# A nanobody on the strand and helix of a STAS domain

The starting design is a 121-residue nanobody that lays its CDR3 along a strand of a STAS domain-containing protein from Desulfosarcina, with CDR2 against a helix. All structures and binding outcomes here are computed predictions, not measurements.

Target: MARNFRVCAKEIDKQSLALKLFGDFDASSACELIHVLTEIVQKYYKVVIDTDGLITINMFGLDVFHPRMNRLNKKRTNIEITGRFSDAFLEA

Starting nanobody: QVQLQESGGGLVQAGGSLRLSCAASGRTSDIFTMGWFRQAPGKEREFVAAISLLLGSTNYADSVKGRFTISRDNAKNTVYLQMNSLKPEDTAVYYCAASNFIYGFDDFEYWGQGTQVTVSS

The predicted pose of the binder on its target:
């Protein structure tokens, strides 16, 4: 369990939210991030996720994240991923 | 640009209850977590409880688990701390705090002025 995983947010405007991820990304972090995103997509049209604050990413985290993220992408919210680890988060 | 205003402090006998409130105003759209800290004379400020305004999840210090309950009213940008079974050791200034962290906060960015809670024997 990644005890140092953190998510902060800043509202860009009333329809857009920026998130920044910190710490280690594993299966538990992925579950928490998906939980956060599930609530956010009900309130925001656009979400930008910055991965620059992450220290590590493991395969179990990505395995949890990708299928659940693909389900979220079928909603009306545009979710973009940026930063050092964006390629890993975008690959399915 | 965020202001936090505590209320509900006071004097109470051991075993009693108090309910603290913290109302947030200003640019509250950037607040995603609110919580309570306390500081007794001669001691370091310590974490008491926090709640995610988005997720509703709560965290408590071990010393208050089962006695204190944090809750929220998002429509009023207000959080509450229901303090039951109060002990003299709970005597402290209680500070409301707020953060832009949704999960796994390190630090709180905004702080209230504090409200005194005194528990007499």

Numbering is sequential along each chain. In CDR3, N100 makes a backbone hydrogen bond with target A9, and I102 and Y103 do the same with target V7. F101 lies over the strand, and D106 forms a salt bridge with target R6. In CDR1, S29 and D30 hydrogen-bond to target E11, while F32 rests against target A9 and L17. CDR2 sets L54 and L55 on the helix.

Each round modifies the incumbent, meaning the best design so far, and is compared with it.

## Side chains around the strand pairing

Round 1 makes L55F and F101K, and the flag is a large predicted affinity loss. L55 sat against target V36 and E39, and F101 covered target R6, V7, C8 and F22. The variant cannot be placed reliably, so there are no new contacts to read. Extra bulk at the helix or a lysine beside the target's arginine could be responsible.

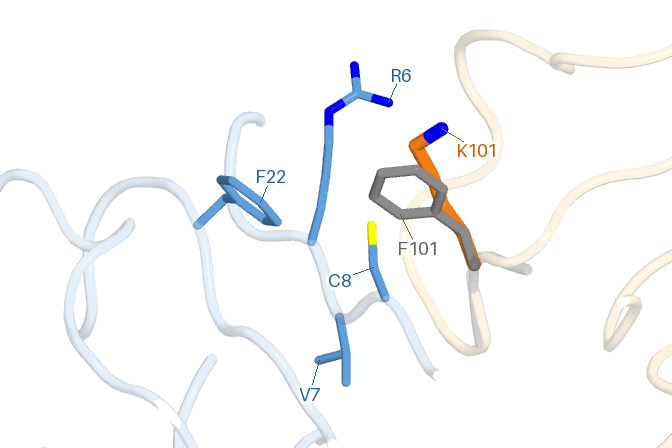
F101K near target R6, V7, C8 and F22, with the old side chain gray, the new one orange and target residues blue. Each close-up shows one of several predicted models, with close polar atoms joined by dashes; the text follows the consensus of the predictions, so the two can differ.

With Y103K in round 2, the complex seems about as tightly bound in the model. The lysine gives up the tyrosine's contact with target F5, keeps the backbone bond to target V7 and adds a salt bridge to target E32. Charge pairing plausibly offsets the lost aromatic packing. The starting design stays.

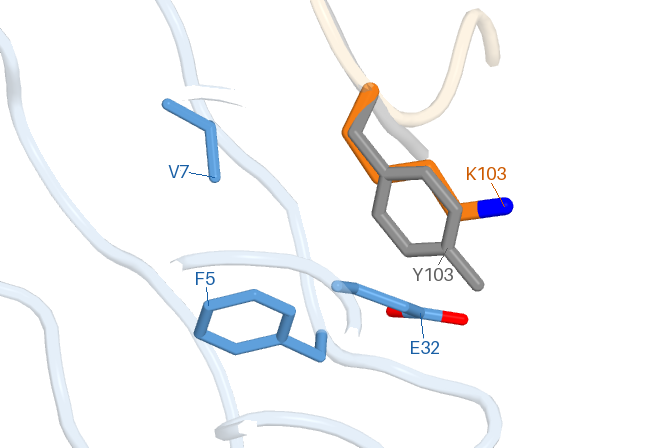
Y103K with target F5, V7 and E32.

Round 3 puts I102M against the incumbent, and predicted binding is weaker. Methionine keeps the backbone bond and the contacts with target A9 and V36. It also reaches target I40, which binder L54 stops touching, so the longer chain may just displace a useful neighbor. I102 stays.

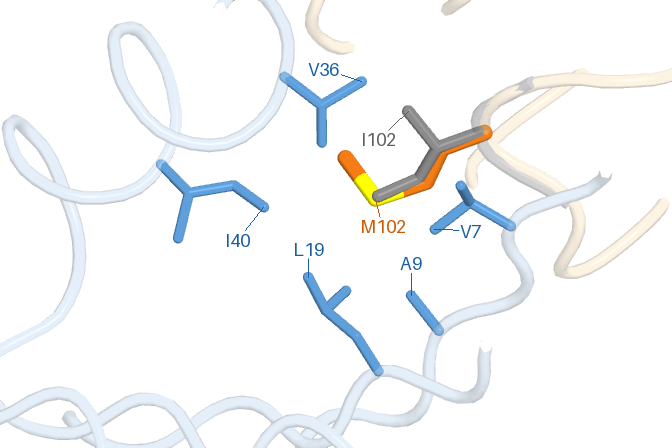
I102M among target V7, A9, L19, V36 and I40.

Round 4 evaluates F32G, and the result is a looser predicted binder. Glycine cannot replace the ring's packing against target A9 and L17. Binder L54 picks up L17, but L55 and I102 both leave target V36, and N100 loses its backbone pairing. The ring probably helps seat the surrounding loops, and it is retained.

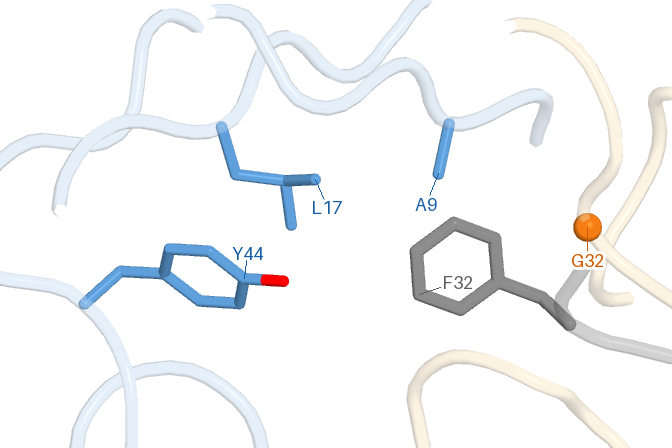
F32G with target A9, L17 and Y44.

Round 5 combines F32L and Y103S, and the flag is a possible no-op for predicted affinity. Leucine still touches target A9 but not L17. Serine hydrogen-bonds to the backbone of target V7 and lets go of target F5 and E32. The pose shifts: N100 loses its backbone pairing, while binder S57 gains a hydrogen bond to target E39. Such rearrangements may compensate for the smaller side chains. Neither substitution is kept.

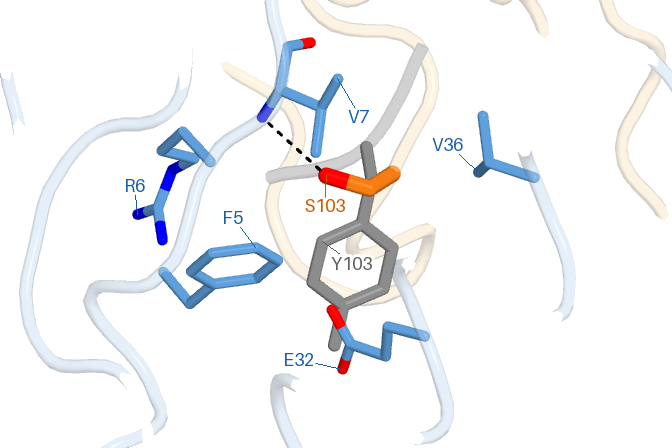
Y103S with target F5, R6, V7, E32 and V36.

With I102L and D106Q in round 6, modelled binding looks about as tight as before. Leucine preserves the backbone bond and trades side-chain contact with target V36 for V7. Glutamine turns the salt bridge with target R6 into a hydrogen bond. These conservative swaps appear tolerable together, and the incumbent is unchanged.

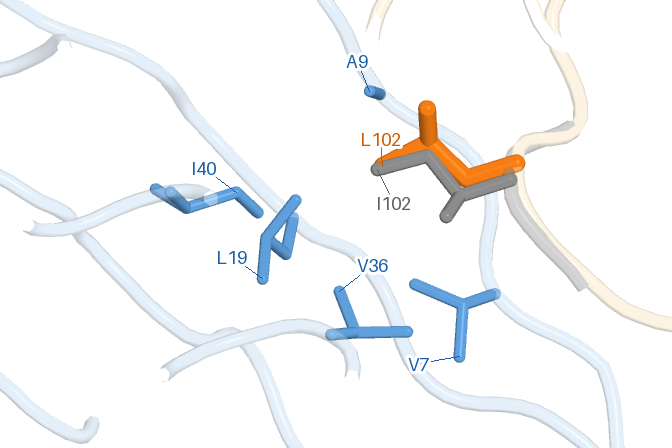
I102L among target V7, A9, L19, V36 and I40.

Round 7 tests D30N and F101I against the incumbent: stronger, by prediction. Asparagine keeps the hydrogen bond to the backbone of target E11 and adds contact with target K10. Isoleucine only grazes target V7 and C8, covering much less than phenylalanine did. Removing a negative charge near E11 may help, but the substitutions are not tested separately. Both carry forward.

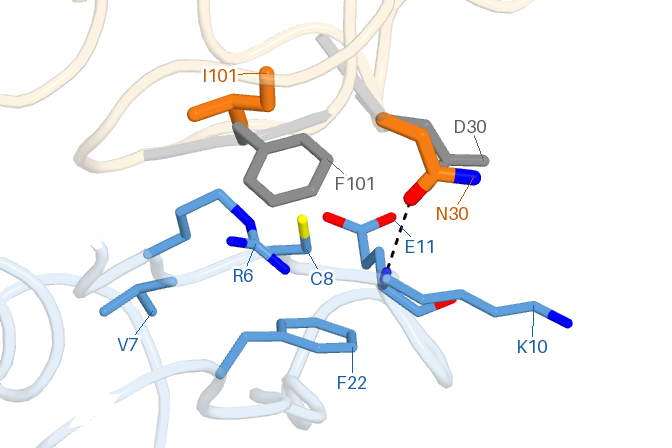
F101I and D30N with target R6, V7, C8, K10, E11 and F22.

Round 8 evaluates I101L with Y103R, giving a much looser predicted binder. Leucine settles against target C8. Arginine keeps the bond to target V7, forms a salt bridge with target E32 and swaps packing against target F5 for a hydrogen bond to its backbone. Binder D106 meanwhile loses target R6. Since lysine was tolerated at 103, positive charge alone is an unlikely explanation. The pair is dropped.

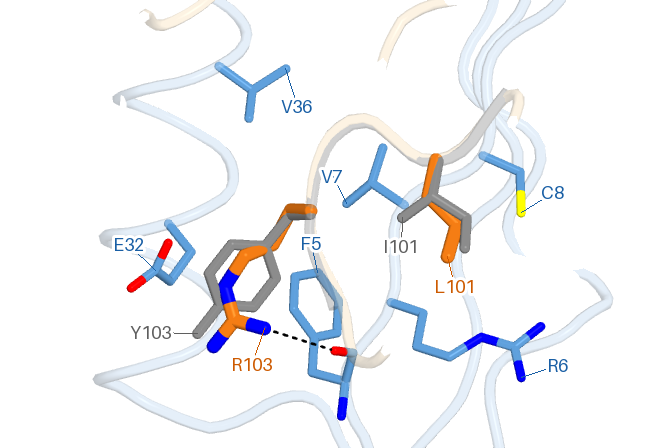
Y103R and I101L with target F5, R6, V7, C8, E32 and V36.

## The CDR3 flank and the helix face

Round 9 makes F105E, and the flag is little or no change in predicted affinity. Either side chain only brushes target R6, which suggests a peripheral position. The salt bridge from binder D106 to R6 disappears too, so that pairing looks dispensable. F105 stays.

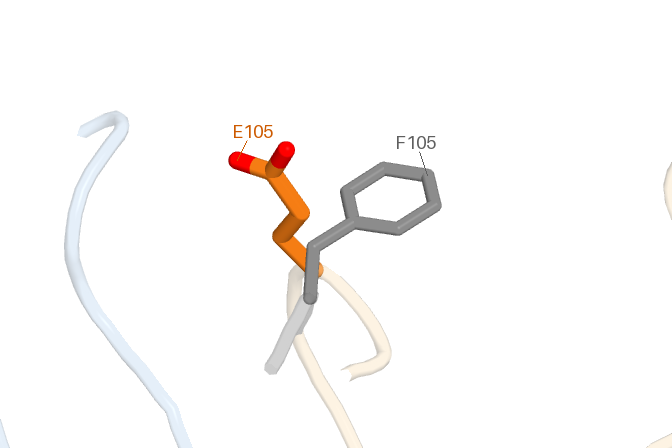
F105E, with no target residue close enough to be drawn.

With L54K in round 10, the modelled complex seems far more loosely bound. Leucine lay against target E39 and I40 on the helix. Lysine instead forms a salt bridge with target E11 and a backbone hydrogen bond with target K43, while binder N30 and N100 lose hydrogen bonds to the strand. The new charge pair apparently cannot repay the lost packing and disturbed neighbors. L54 stays.

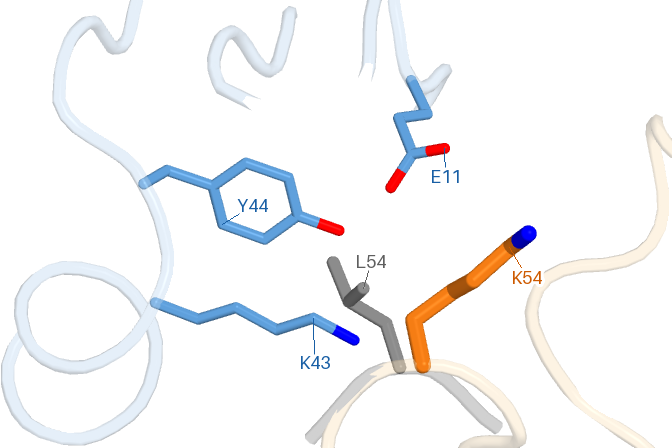
L54K with target E11, K43 and Y44, the old binder overlaid on the new pose.

Round 11 sets L55W and I102F against the incumbent, and predicted binding is far weaker. Both original residues touched target V36, with I102 also meeting target A9. No dependable binding pose emerges. Two aromatic side chains may overcrowd this area, though either alone might be the problem. Both are discarded.

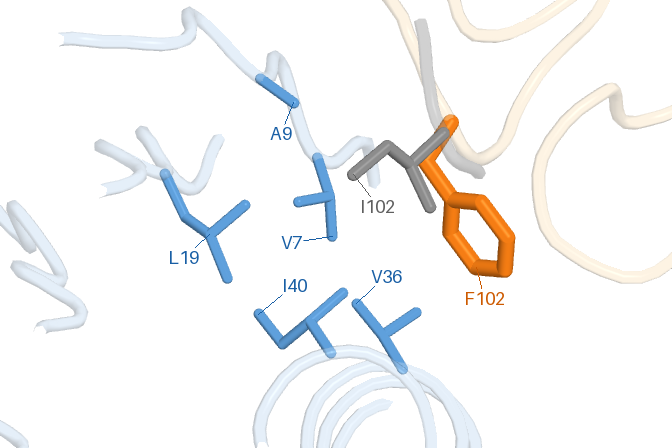
I102F among target V7, A9, L19, V36 and I40.

Round 12 evaluates I101W with Y103R, and this is a looser predicted binder. Tryptophan restores broad coverage of target R6, V7, C8 and F22. Arginine again pairs with target E32 and gives up packing against target F5. More contact clearly need not mean a better prediction. Y103R is a suspect after two losing pairs, but it is never tested alone. The incumbent holds.

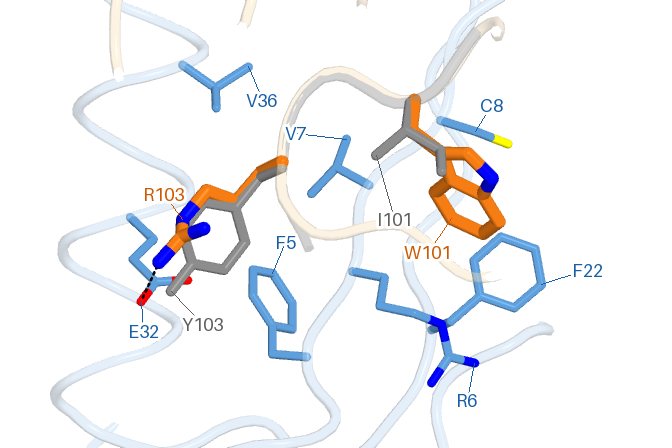
Y103R and I101W with target F5, R6, V7, C8, F22, E32 and V36.

## The interface rim and the CDR loops

Round 13 makes S29H and D106G, and the flag is a predicted affinity gain. Histidine rests against target E11, which serine only grazed in the incumbent. Glycine gives up the salt bridge and hardly meets target R6. Added contact at 29 or greater backbone freedom at 106 could account for the gain. Both carry forward.

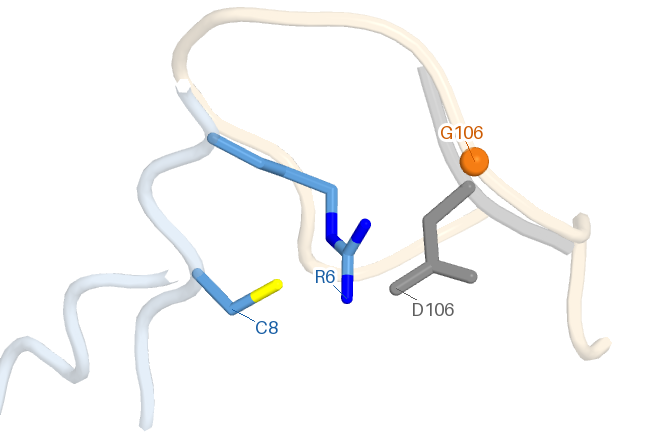
D106G with target R6 and C8.

With H29S and F105E in round 14, the complex seems just as tightly bound in the model. Serine now makes contact with target E11 as histidine did, and position 105 remains marginal to target R6. Because F105E was neutral earlier, this hints that D106G mattered more than S29H in round 13. The incumbent keeps H29 and F105.

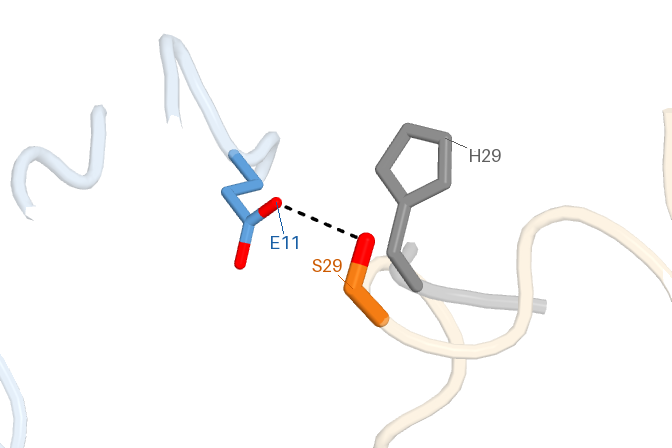
H29S beside target E11.

Round 15 compares S99N with the incumbent, and predicted binding is stronger. Neither residue has a persistent target contact, so the contacts do not explain the gain. An effect on CDR3 shape is possible, since 99 sits just before the pairing segment. N99 is kept.

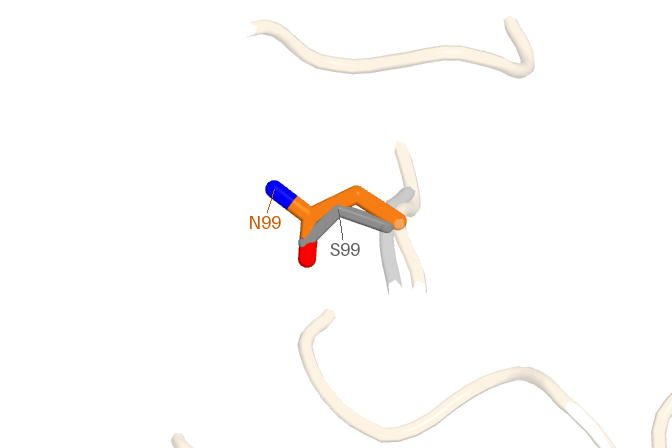
S99N, with no target residue near enough to be shown.

Round 16 evaluates G106L, which yields a much looser predicted binder. Leucine presses against target R6, but binder I101 loses that same residue, N100 loses a hydrogen bond to target A9, and L54 leaves target E39. Aspartate and glutamine were both accommodated here, so the trouble may be branched, hydrophobic bulk in particular. G106 stays.

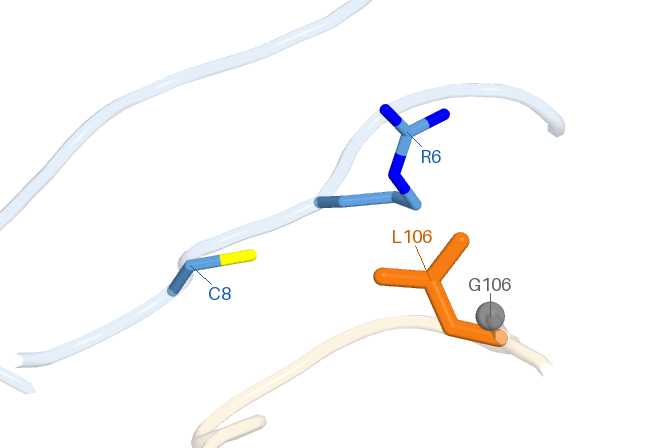
G106L with target R6 and C8.

Round 17 makes I101S and G104R, and the flag is a large predicted affinity loss. Serine gives up isoleucine's contact with target R6. Where glycine only skimmed the surface, arginine hydrogen-bonds to the backbone of target A2, R3 and F5 and lies against target R3 and R6. Lost hydrophobic contact, clustered positive charge or a strained loop could outweigh those bonds. The pair is dropped.

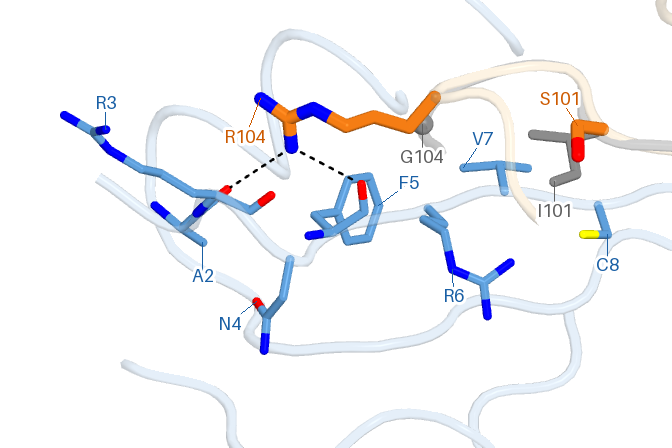
G104R and I101S along target residues A2 through C8.

With H29Q and L55P in round 18, the predicted complex seems more loosely bound. Glutamine keeps the contact with target E11. Proline touches target H35 in place of V36 and E39, and binder L54 loses target K43. Disturbed helix packing is the likelier cause, although the pair is not separated. Neither is kept.

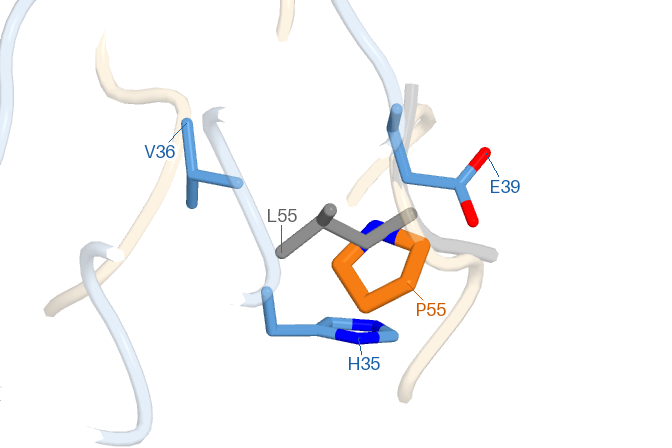
L55P with target H35, V36 and E39.

## What this target wants from a binder

The best design overall comes from round 15 and carries S29H, D30N, S99N, F101I and D106G. It is predicted to bind far better than the start, with a confidently modelled interface.

Final nanobody: QVQLQESGGGLVQAGGSLRLSCAASGRTHNIFTMGWFRQAPGKEREFVAAISLLLGSTNYADSVKGRFTISRDNAKNTVYLQMNSLKPEDTAVYYCAANNIIYGFGDFEYWGQGTQVTVSS

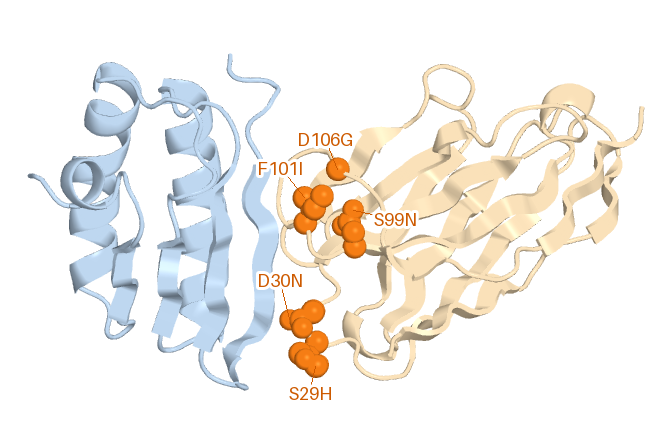
The whole final complex, target pale blue and binder pale orange, with side chains that differ from the start as orange spheres.

The predictions favor backbone pairing from binder positions 100, 102 and 103 to target A9 and V7, supported by hydrophobic packing. That means isoleucine or possibly leucine at 102, phenylalanine at 32 against target A9 and L17, and leucines at 54 and 55 on the helix. Position 103 is more permissive, accepting tyrosine, lysine or, alongside F32L, serine.

Around that core, the predictions favor N30 together with I101, asparagine at 99 and glycine at 106, with glycine retained at 104. Positions 29 and 105 appear to tolerate change.

They disfavor glycine at 32, lysine at 54, methionine at 102 and leucine at 106. Aromatics at 55 or 102, proline at 55, arginine at 103 or 104, and lysine, serine, leucine or tryptophan at 101 also call for caution, though each was tried only in a pair. No added salt bridge improves predicted binding here, so the models favor preserving the strand pairing and helix packing over chasing the target's charges.